# Designing a minibinder against a Bacteroidales DUF2634 domain-containing protein

The target is a DUF2634 domain-containing protein from Bacteroidales.

Target sequence: MEKENFIRALEQICSEVDIEITTLDKLDNEIVQGNIQFRNENILVKFDTEEETPLMADFNILVQQLKKIRSYYKENNYEILAHDISRQVVSDIYQQSDMTEQELKMECDTFQKNMTLKSIEIFPNGFMLIYDIKFNKKLLYVQLNTTYSIEEITIN

Starting binder sequence: SEREYLKSLSDEELEEYLKNLIKEEGAKFESEEEMEDFIKETIYFFREEGILMVMLAIYLIKNALKN

This is the structural model for those sequences.
């Protein structure tokens, strides 16, 4: 089966960079998803080449991006990024805020406590982080560039 | 402050506040049941997690729940 050969090849590419990915499924020509263990959590990963007729090399670029963001997170940057995200969201929620720095920190800590990373979508030029925020099935969508700077945050 | 005002409301008063805000802002829900669930969940998490949940709900009504 061409699909099964593709999945096996992609699993091998992931394994070569010490990424154990499971439950790989090809959603369409340009999008493949699977699961990894990250910080003792099961995280959905979606590779989106943004190419109509992608080659395996196009997916390999995305696997290298996954390797890099995983390494970035191991250096305590997971918590730093989560805090930066929470600060931006809380600032947007409390527009025209007259909050003291202490009040802002308390609200950011509360928001950050309720954030749970659910999935990472990987594109050639960046990432979409998707968090559960423990409210009304809403998800927090955080667009990052390849240097892990926040480009956009939306809640849907 | 708005936060202190919202904290002073009973559940029934807060429900009415949110319903009026939804109407005023033109927020869209797939059904009235979905709207009622959103409001009930907001009040529940407000009492459990604090004022941030109400402020988040207001933010969503004003910004994200529009077509």
């Amino acid at each position: 089966m061409e699909k099964e050969n593709f999945i096996r090849a992609l699993e091998q590419i992931c394994s070569e960079v010490d990424i154990e990915i499971t439950t790989l499924d090809k959603l369409d020509n340009e999008i493949v998803q699977g699961n990894i263990q990250f910080r003792n959590e099961n995280i959905l990963v979606k590779f989106d080449t943004e190419e109509e007729t992608p080659l395996m090399a196009d997916f390999n670029i995305l696997v290298q991006q996954l390797k890099k963001i995983r390494s970035y997170y191991k250096e305590n940057n997971y918590e730093i990024l989560a805090h930066d995200i929470s600060r931006q969201v809380v600032s947007d929620i409390y527009q025209q805020s007259d909050m003291t720095e202490q009040e802002l920190k308390m609200e950011c800590d509360t928001f950050q406590k309720n954030m749970t990373l659910k999935s990472i979508e990987i594109f050639p030029n960046g990432f979409m982080l998707i968090y559960d925020i423990k409210f009304n099935k809403k998800l927090l969508y955080v667009q990052l560039n390849t240097t892990y700077s926040i480009e956009e945050i939306t809640i849907n | 402050s708005e936060r202190e005002y919202l904290k002073s409301l009973s559940d029934e008063e807060l429900e009415e506040y949110l319903k009026n805000l939804i109407k005023e802002e033109g927020a869209k829900f797939e059904s009235e049941e979905e709207m009622e669930d959103f409001i009930k969940e907001t009040i529940y998490f407000f009492r459990e997690e604090g004022i941030l949940m109400v402020m988040l709900a207001i933010y969503l009504i004003k910004n994200a729940l529009k077509n």

All structures, and the effect of each sequence change, are inferred from computer predictions rather than measured.

## Round 1: F38W and M55Y

F38, in the binder's third helix, rests against target loop residues F135 and N136. M55, in its fourth helix, lies against target Y94.

With both enlarged, the design ranks worse than the start and cannot be placed reliably on the target. Either larger side chain may crowd its site.

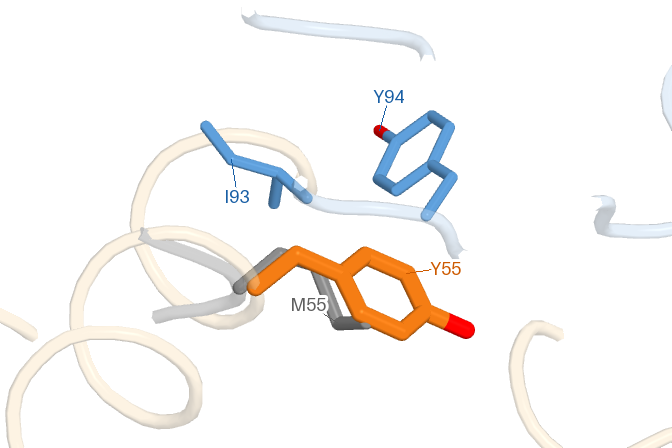
M55Y beside target I93 and Y94, with the old side chain gray, the new one orange and target residues blue. Each close-up shows one of several predicted models, with close polar atoms joined by dashes; some don't hold up in repeat predictions, and the text doesn't count them.

## Round 2: R3H, F38T and L56W

R3, in the binder's first helix, touches target Y94 and forms a salt bridge with target D98. F38 meets the target loop, and L56 in helix 4 contacts target I93 and F135.

Predicted binding is far weaker, and the docking is uncertain. Histidine lacks arginine's reach and dependable charge, threonine covers less surface than phenylalanine, and tryptophan may be too bulky. Any of these could contribute.

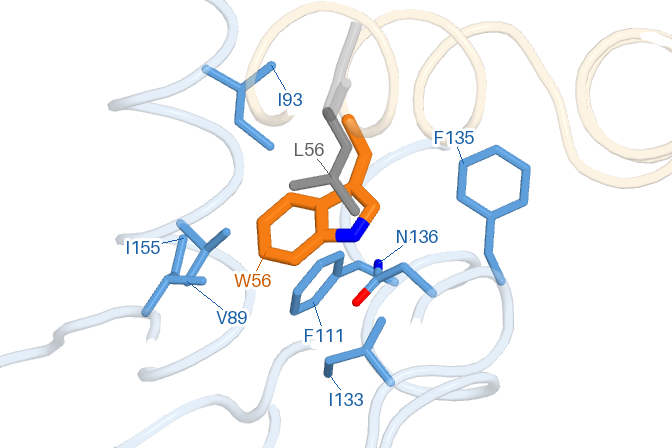
L56W among target I93, F111, I133, F135 and I155.

## Round 3: E41A and L60K

Binder E41, in helix 3, lies against target F135 and N136 and hydrogen-bonds to the N136 backbone. L60, in helix 4, touches target F135, K138 and I155.

The pair comes out far behind in the prediction, with no dependable binding mode. Alanine cannot make that hydrogen bond, and lysine brings a positive charge toward nonpolar groups and the target's own K138, so both are suspects.

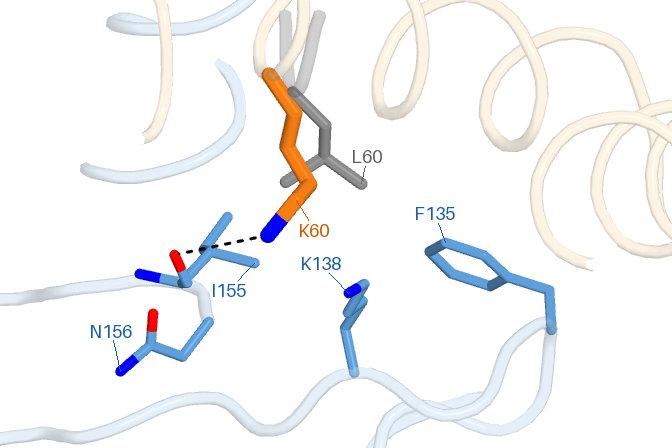
L60K near target F135, K138 and I155.

## Round 4: I51L, Y59W and A64K

All three sit in binder helix 4. I51 grazes target Y94 and E107, Y59 leans on target D92 and I93, and A64 just reaches target I155.

The ranking is essentially unchanged, and the substitutions are not kept. W59 retains I93 but not D92, while L51 and K64 only brush Y94 and I155, respectively. These positions seem to allow some variation.

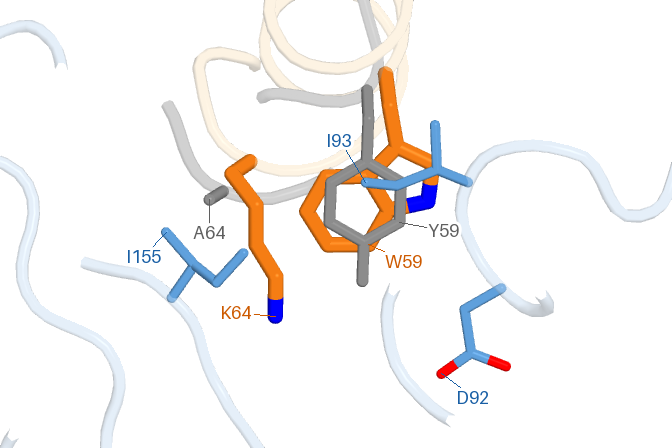
Y59W and A64K with target D92, I93 and I155.

## Round 5: F45H and Y59V

F45, in binder helix 3, contacts target F135, while Y59 covers target D92 and I93.

This design ranks worse. H45 keeps F135 and adds a hydrogen bond to the target K134 backbone, but V59 hardly reaches I93. Binder M53 picks up F135, while binder R3 and L52 lose target Y94 and T110, respectively. Since tryptophan was tolerated at 59, losing a large ring there is a plausible cost.

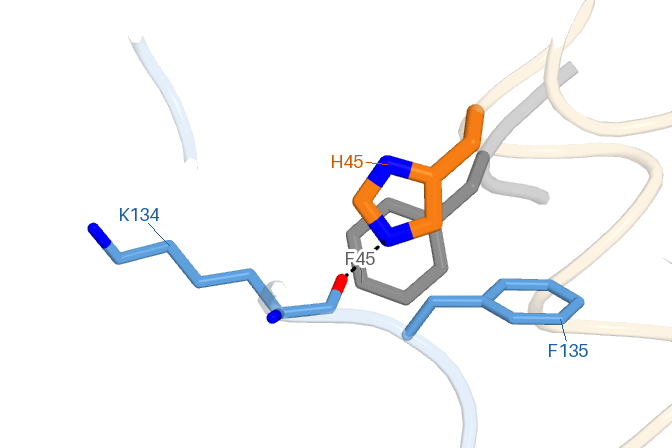
F45H beside target K134 and F135.

## Round 6: F38S and A64T

Binder F38 sits against target F135 and N136, and A64 lies at the fringe of target I155.

Predicted binding is weaker, and no clear arrangement of the complex emerges. Trading a broad ring for a small hydroxyl at 38 looks the likelier cause, since position 64 accepted even lysine.

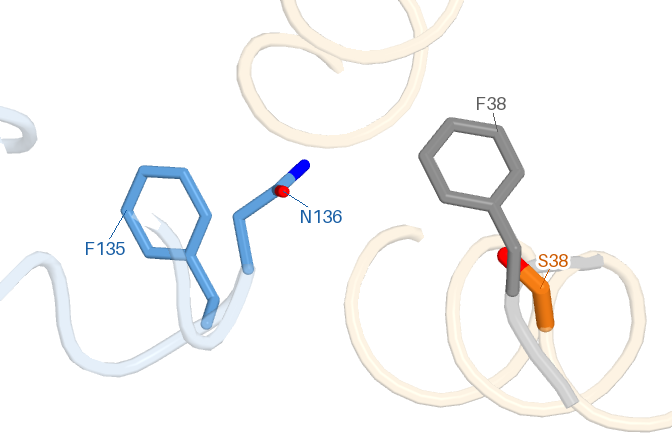
F38S next to target F135 and N136.

## Round 7: F45H and A57D

Both binder positions face target F135: F45 makes full contact, and A57, in helix 4, only a glancing one.

The variant falls behind in the prediction. H45 still meets F135, D57 hydrogen-bonds to target N136, and binder L52 and M53 gain F135. However, binder F38 loses both F135 and N136, and E41 loses F135. The new contacts may not repay this loosening of helix 3.

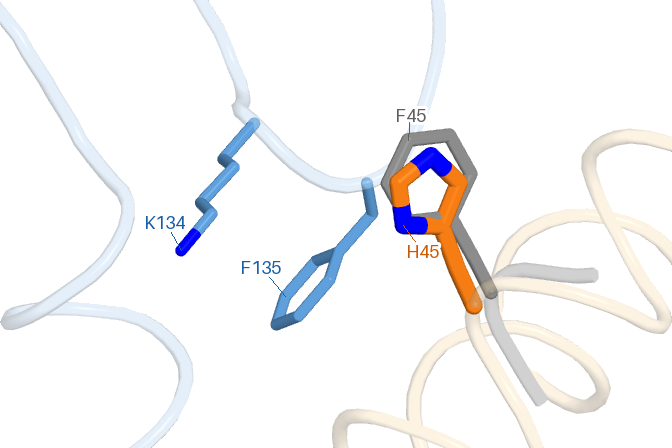
F45H with target K134 and F135.

## Round 8: F38N and I51F

Binder F38 covers target F135 and N136, whereas I51 only skims target Y94 and E107.

The result ranks worse, and its position on the target is uncertain. Every design replacing F38 has now lost ground, which suggests phenylalanine suits this loop, although each also carried another substitution.

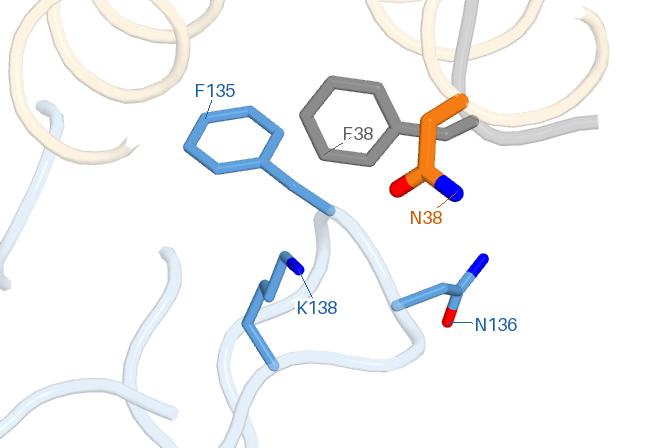
F38N near target F135, N136 and K138.

## Round 9: R3Y, F45Y and L52D

Binder R3 contacts target Y94 and D98, and F45 touches target F135. L52, in helix 4, nestles against target helical residues Y94, T110 and F111.

Predicted binding weakens, leaving no trustworthy docked structure. Aspartate would put a charge on a largely nonpolar patch near target E107, and tyrosine cannot replace the R3 salt bridge. Their effects cannot be separated from that of F45Y.

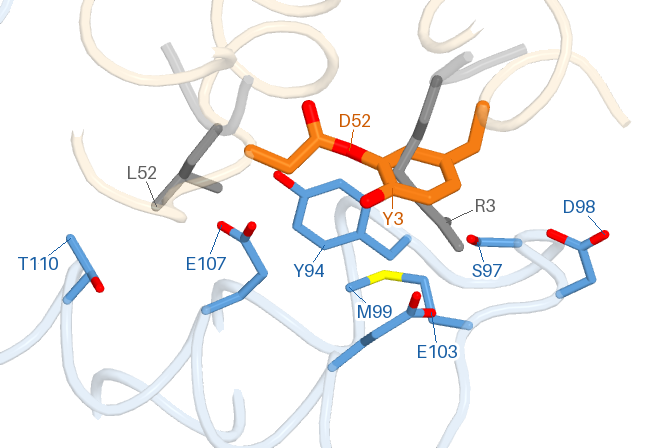
L52D and R3Y with target Y94, D98, E107 and T110.

## Round 10: I51V and L56A

Both substitutions shorten binder side chains. I51 is marginal to target Y94 and E107, while L56 rests on target I93 and F135.

The design comes out behind, without a reliable placement. Alanine at 56 probably leaves a gap between hydrophobic surfaces, a greater loss than trimming the peripheral I51.

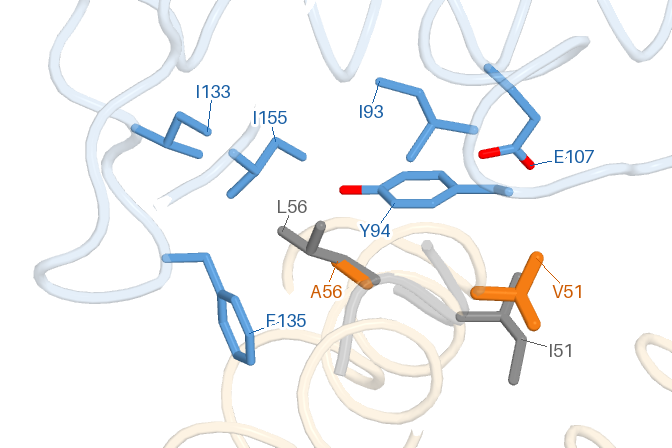
L56A and I51V with target I93, Y94, E107 and F135.

## Round 11: L52I and L56F

These binder leucines lie a helical turn apart. L52 contacts target Y94, T110 and F111, and L56 contacts target I93 and F135.

Predicted binding is stronger, and this becomes the best design so far. I52 keeps the old contacts, adds target V90 and I93, and makes a backbone hydrogen bond to target E107. F56 extends to target F111, I133 and I155. Binder E49 and M53 also gain contact with target N114, though the R3 salt bridge is lost.

Phenylalanine appears to fill a hollow that leucine and alanine underfill and tryptophan may overfill, but the credit belongs to the pair.

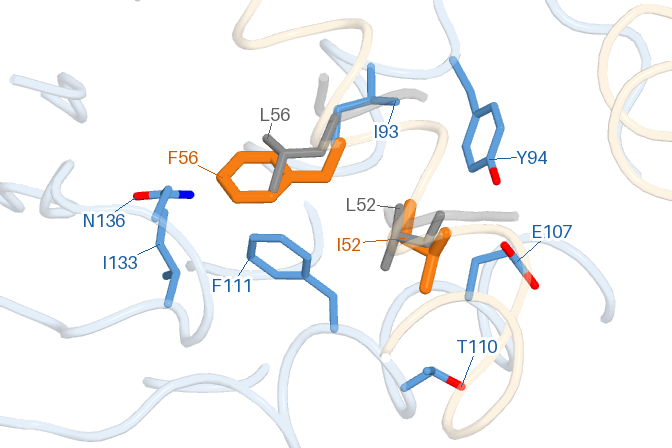
L52I and L56F among target I93, Y94, T110, F111 and I133.

## Round 12: F56Q, A57G and L60Q

In the best design so far, F56 occupies the hollow lined by target I93, F111, I133, F135 and I155. Binder A57 touches target F135, and L60 meets target N136 and I155.

This combination ranks far worse and has no well-defined docking. The glutamines probably strip away hydrophobic contact, and glycine may destabilize the helix that presents them.

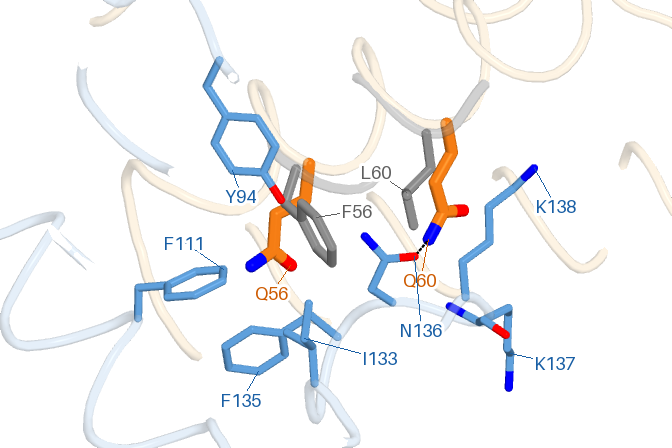
F56Q and L60Q with target F111, I133, F135, N136 and K138.

## Round 13: E30D, I51R and A64P

Binder E30 sits in a loop with no consistent target contact. I51 brushes target Y94 and E107, and A64 brushes target K138 and I155.

The prediction puts this variant behind. R51 gains a hydrogen bond to Y94 and a salt bridge with E107, but D30 and P64 make no stable contact. Binder R3 loses target Y94 and M99, and Y59 loses target I155. Proline may distort helix 4, or R51 may displace R3.

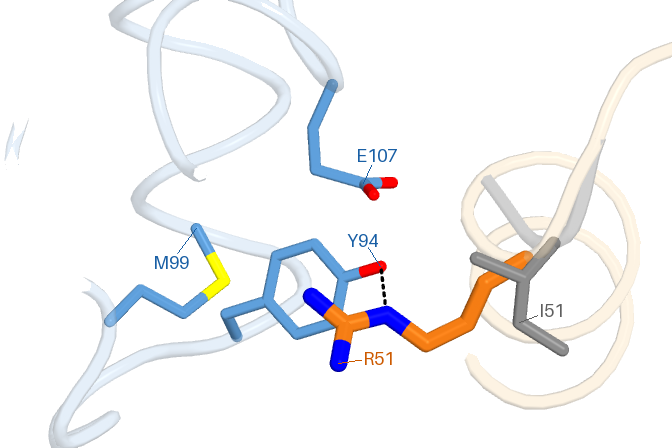
I51R with target Y94, M99 and E107.

## Round 14: F45N, M53A and A64V

Binder F45 lies against target K134 and F135, and M53, in helix 4, against target N114 and F135. A64 only grazes target K138 and I155.

The design ranks better, so all three substitutions join I52 and F56 in the best design so far. N45 and A53 both keep F135, and V64 makes fuller contact with I155. Binder F38 gains a backbone hydrogen bond to target N136, T42 also hydrogen-bonds to it, and E41 settles against it. Binder I52 gives up target V90 and F111.

Smaller side chains at 45 and 53 may let the target loop seat more snugly, which would fit the poorer showing of designs with histidine or tyrosine at 45. No single substitution is isolated, however.

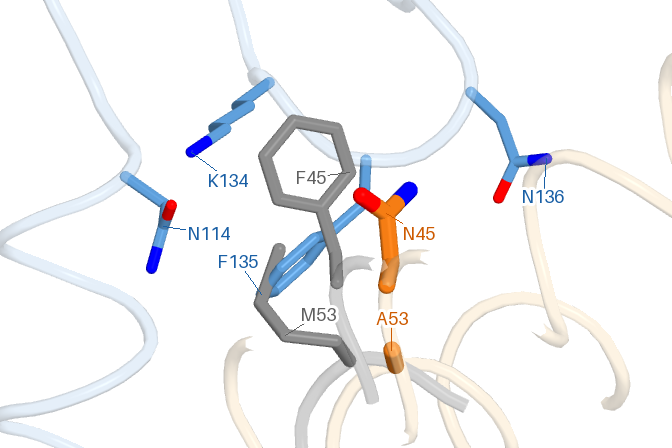
F45N and M53A beside target N114, K134, F135 and N136.

## Round 15: S1A, E49L and A57S

Binder S1, at the N-terminus, lightly touches target D98, and A57 lightly touches target N136. E49, in helix 3, forms salt bridges with target K113 and K134, hydrogen-bonds to target N114 and lies against target F135.

Predicted binding is weaker. A1 has no steady partner, S57 remains marginal, and L49 keeps only F135. Binder F38 and E41 also lose their hydrogen bonds to N136. Removing the carboxylate between the target's lysines is the likeliest cost.

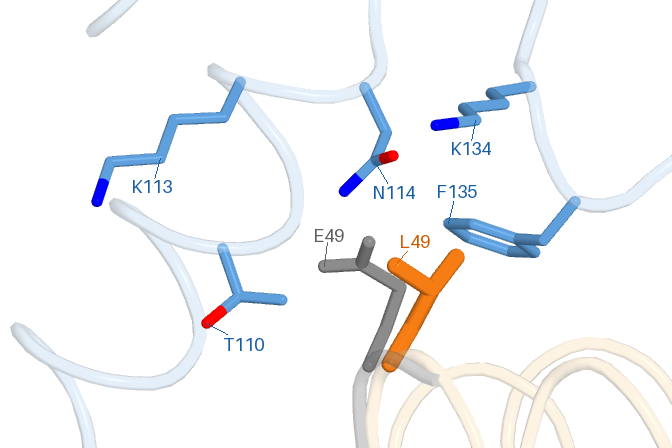
E49L among target K113, N114, K134 and F135.

## Round 16: E49Q and A57L

Binder E49 pairs with target K113 and K134 and contacts N114 and F135, while A57 sits at the edge of target N136.

This version also ranks worse. Q49 preserves the N114 hydrogen bond and the F135 contact, but neither salt bridge. L57 still only skims N136, and the hydrogen bonds from binder F38 and E41 to it again disappear. Glutamine is close to glutamate in shape, so the charge probably matters, though position 57 changed in both rounds.

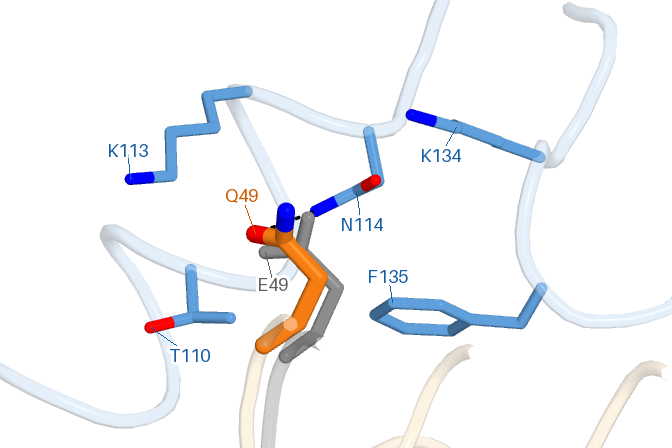
E49Q among target K113, N114, K134 and F135.

## Round 17: E34A and K40S

E34 and K40 belong to binder helix 3, and neither has a persistent target contact.

Predicted binding stays about the same, and the substitutions are not carried forward. A34 and S40 likewise stay clear of the target, which probably explains the indifference.

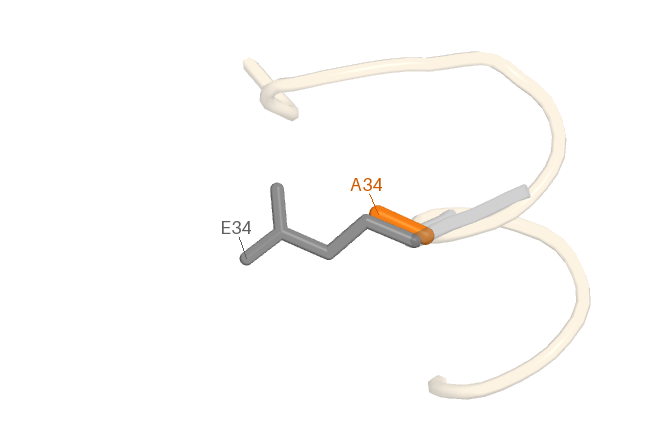
E34A, with no target residue close enough to be drawn.

## What the predictions favor

The overall best is the round 14 design, carrying F45N, L52I, M53A, L56F and A64V. It ranks far better than the start, and its interface is predicted with confidence.

Final binder sequence: SEREYLKSLSDEELEEYLKNLIKEEGAKFESEEEMEDFIKETIYNFREEGIIAVMFAIYLIKNVLKN

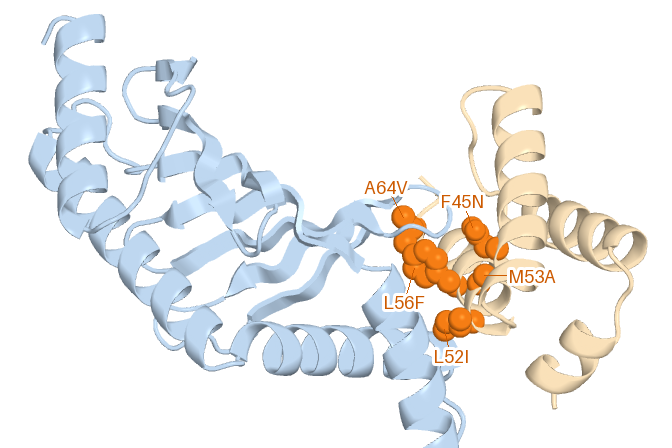
The final complex, with the target pale blue, the binder pale orange and side chains that differ from the start as orange spheres.

The predictions favor a hydrophobic face on binder helix 4. At its center, F56 fills the hollow around target I93, F111, I133, F135 and I155. I52, M55 and an aromatic residue at 59 cover the target's I93 and Y94 region, with R3 reaching Y94 and M99. L60 meets target N136 and K138, and V64 meets I155.

Around the target's F135 and N136 loop, they favor compact side chains at binder 45 and 53, phenylalanine at 38, and hydrogen-bonding residues at 41 and 42. Glutamate at 49 complements target K113 and K134.

Since substitutions always came in groups, these preferences are inferences. They argue against charged or polar residues at binder 52, 56 and 60, alanine or tryptophan at 56, replacing F38, neutralizing E49, and putting glycine or proline into helix 4.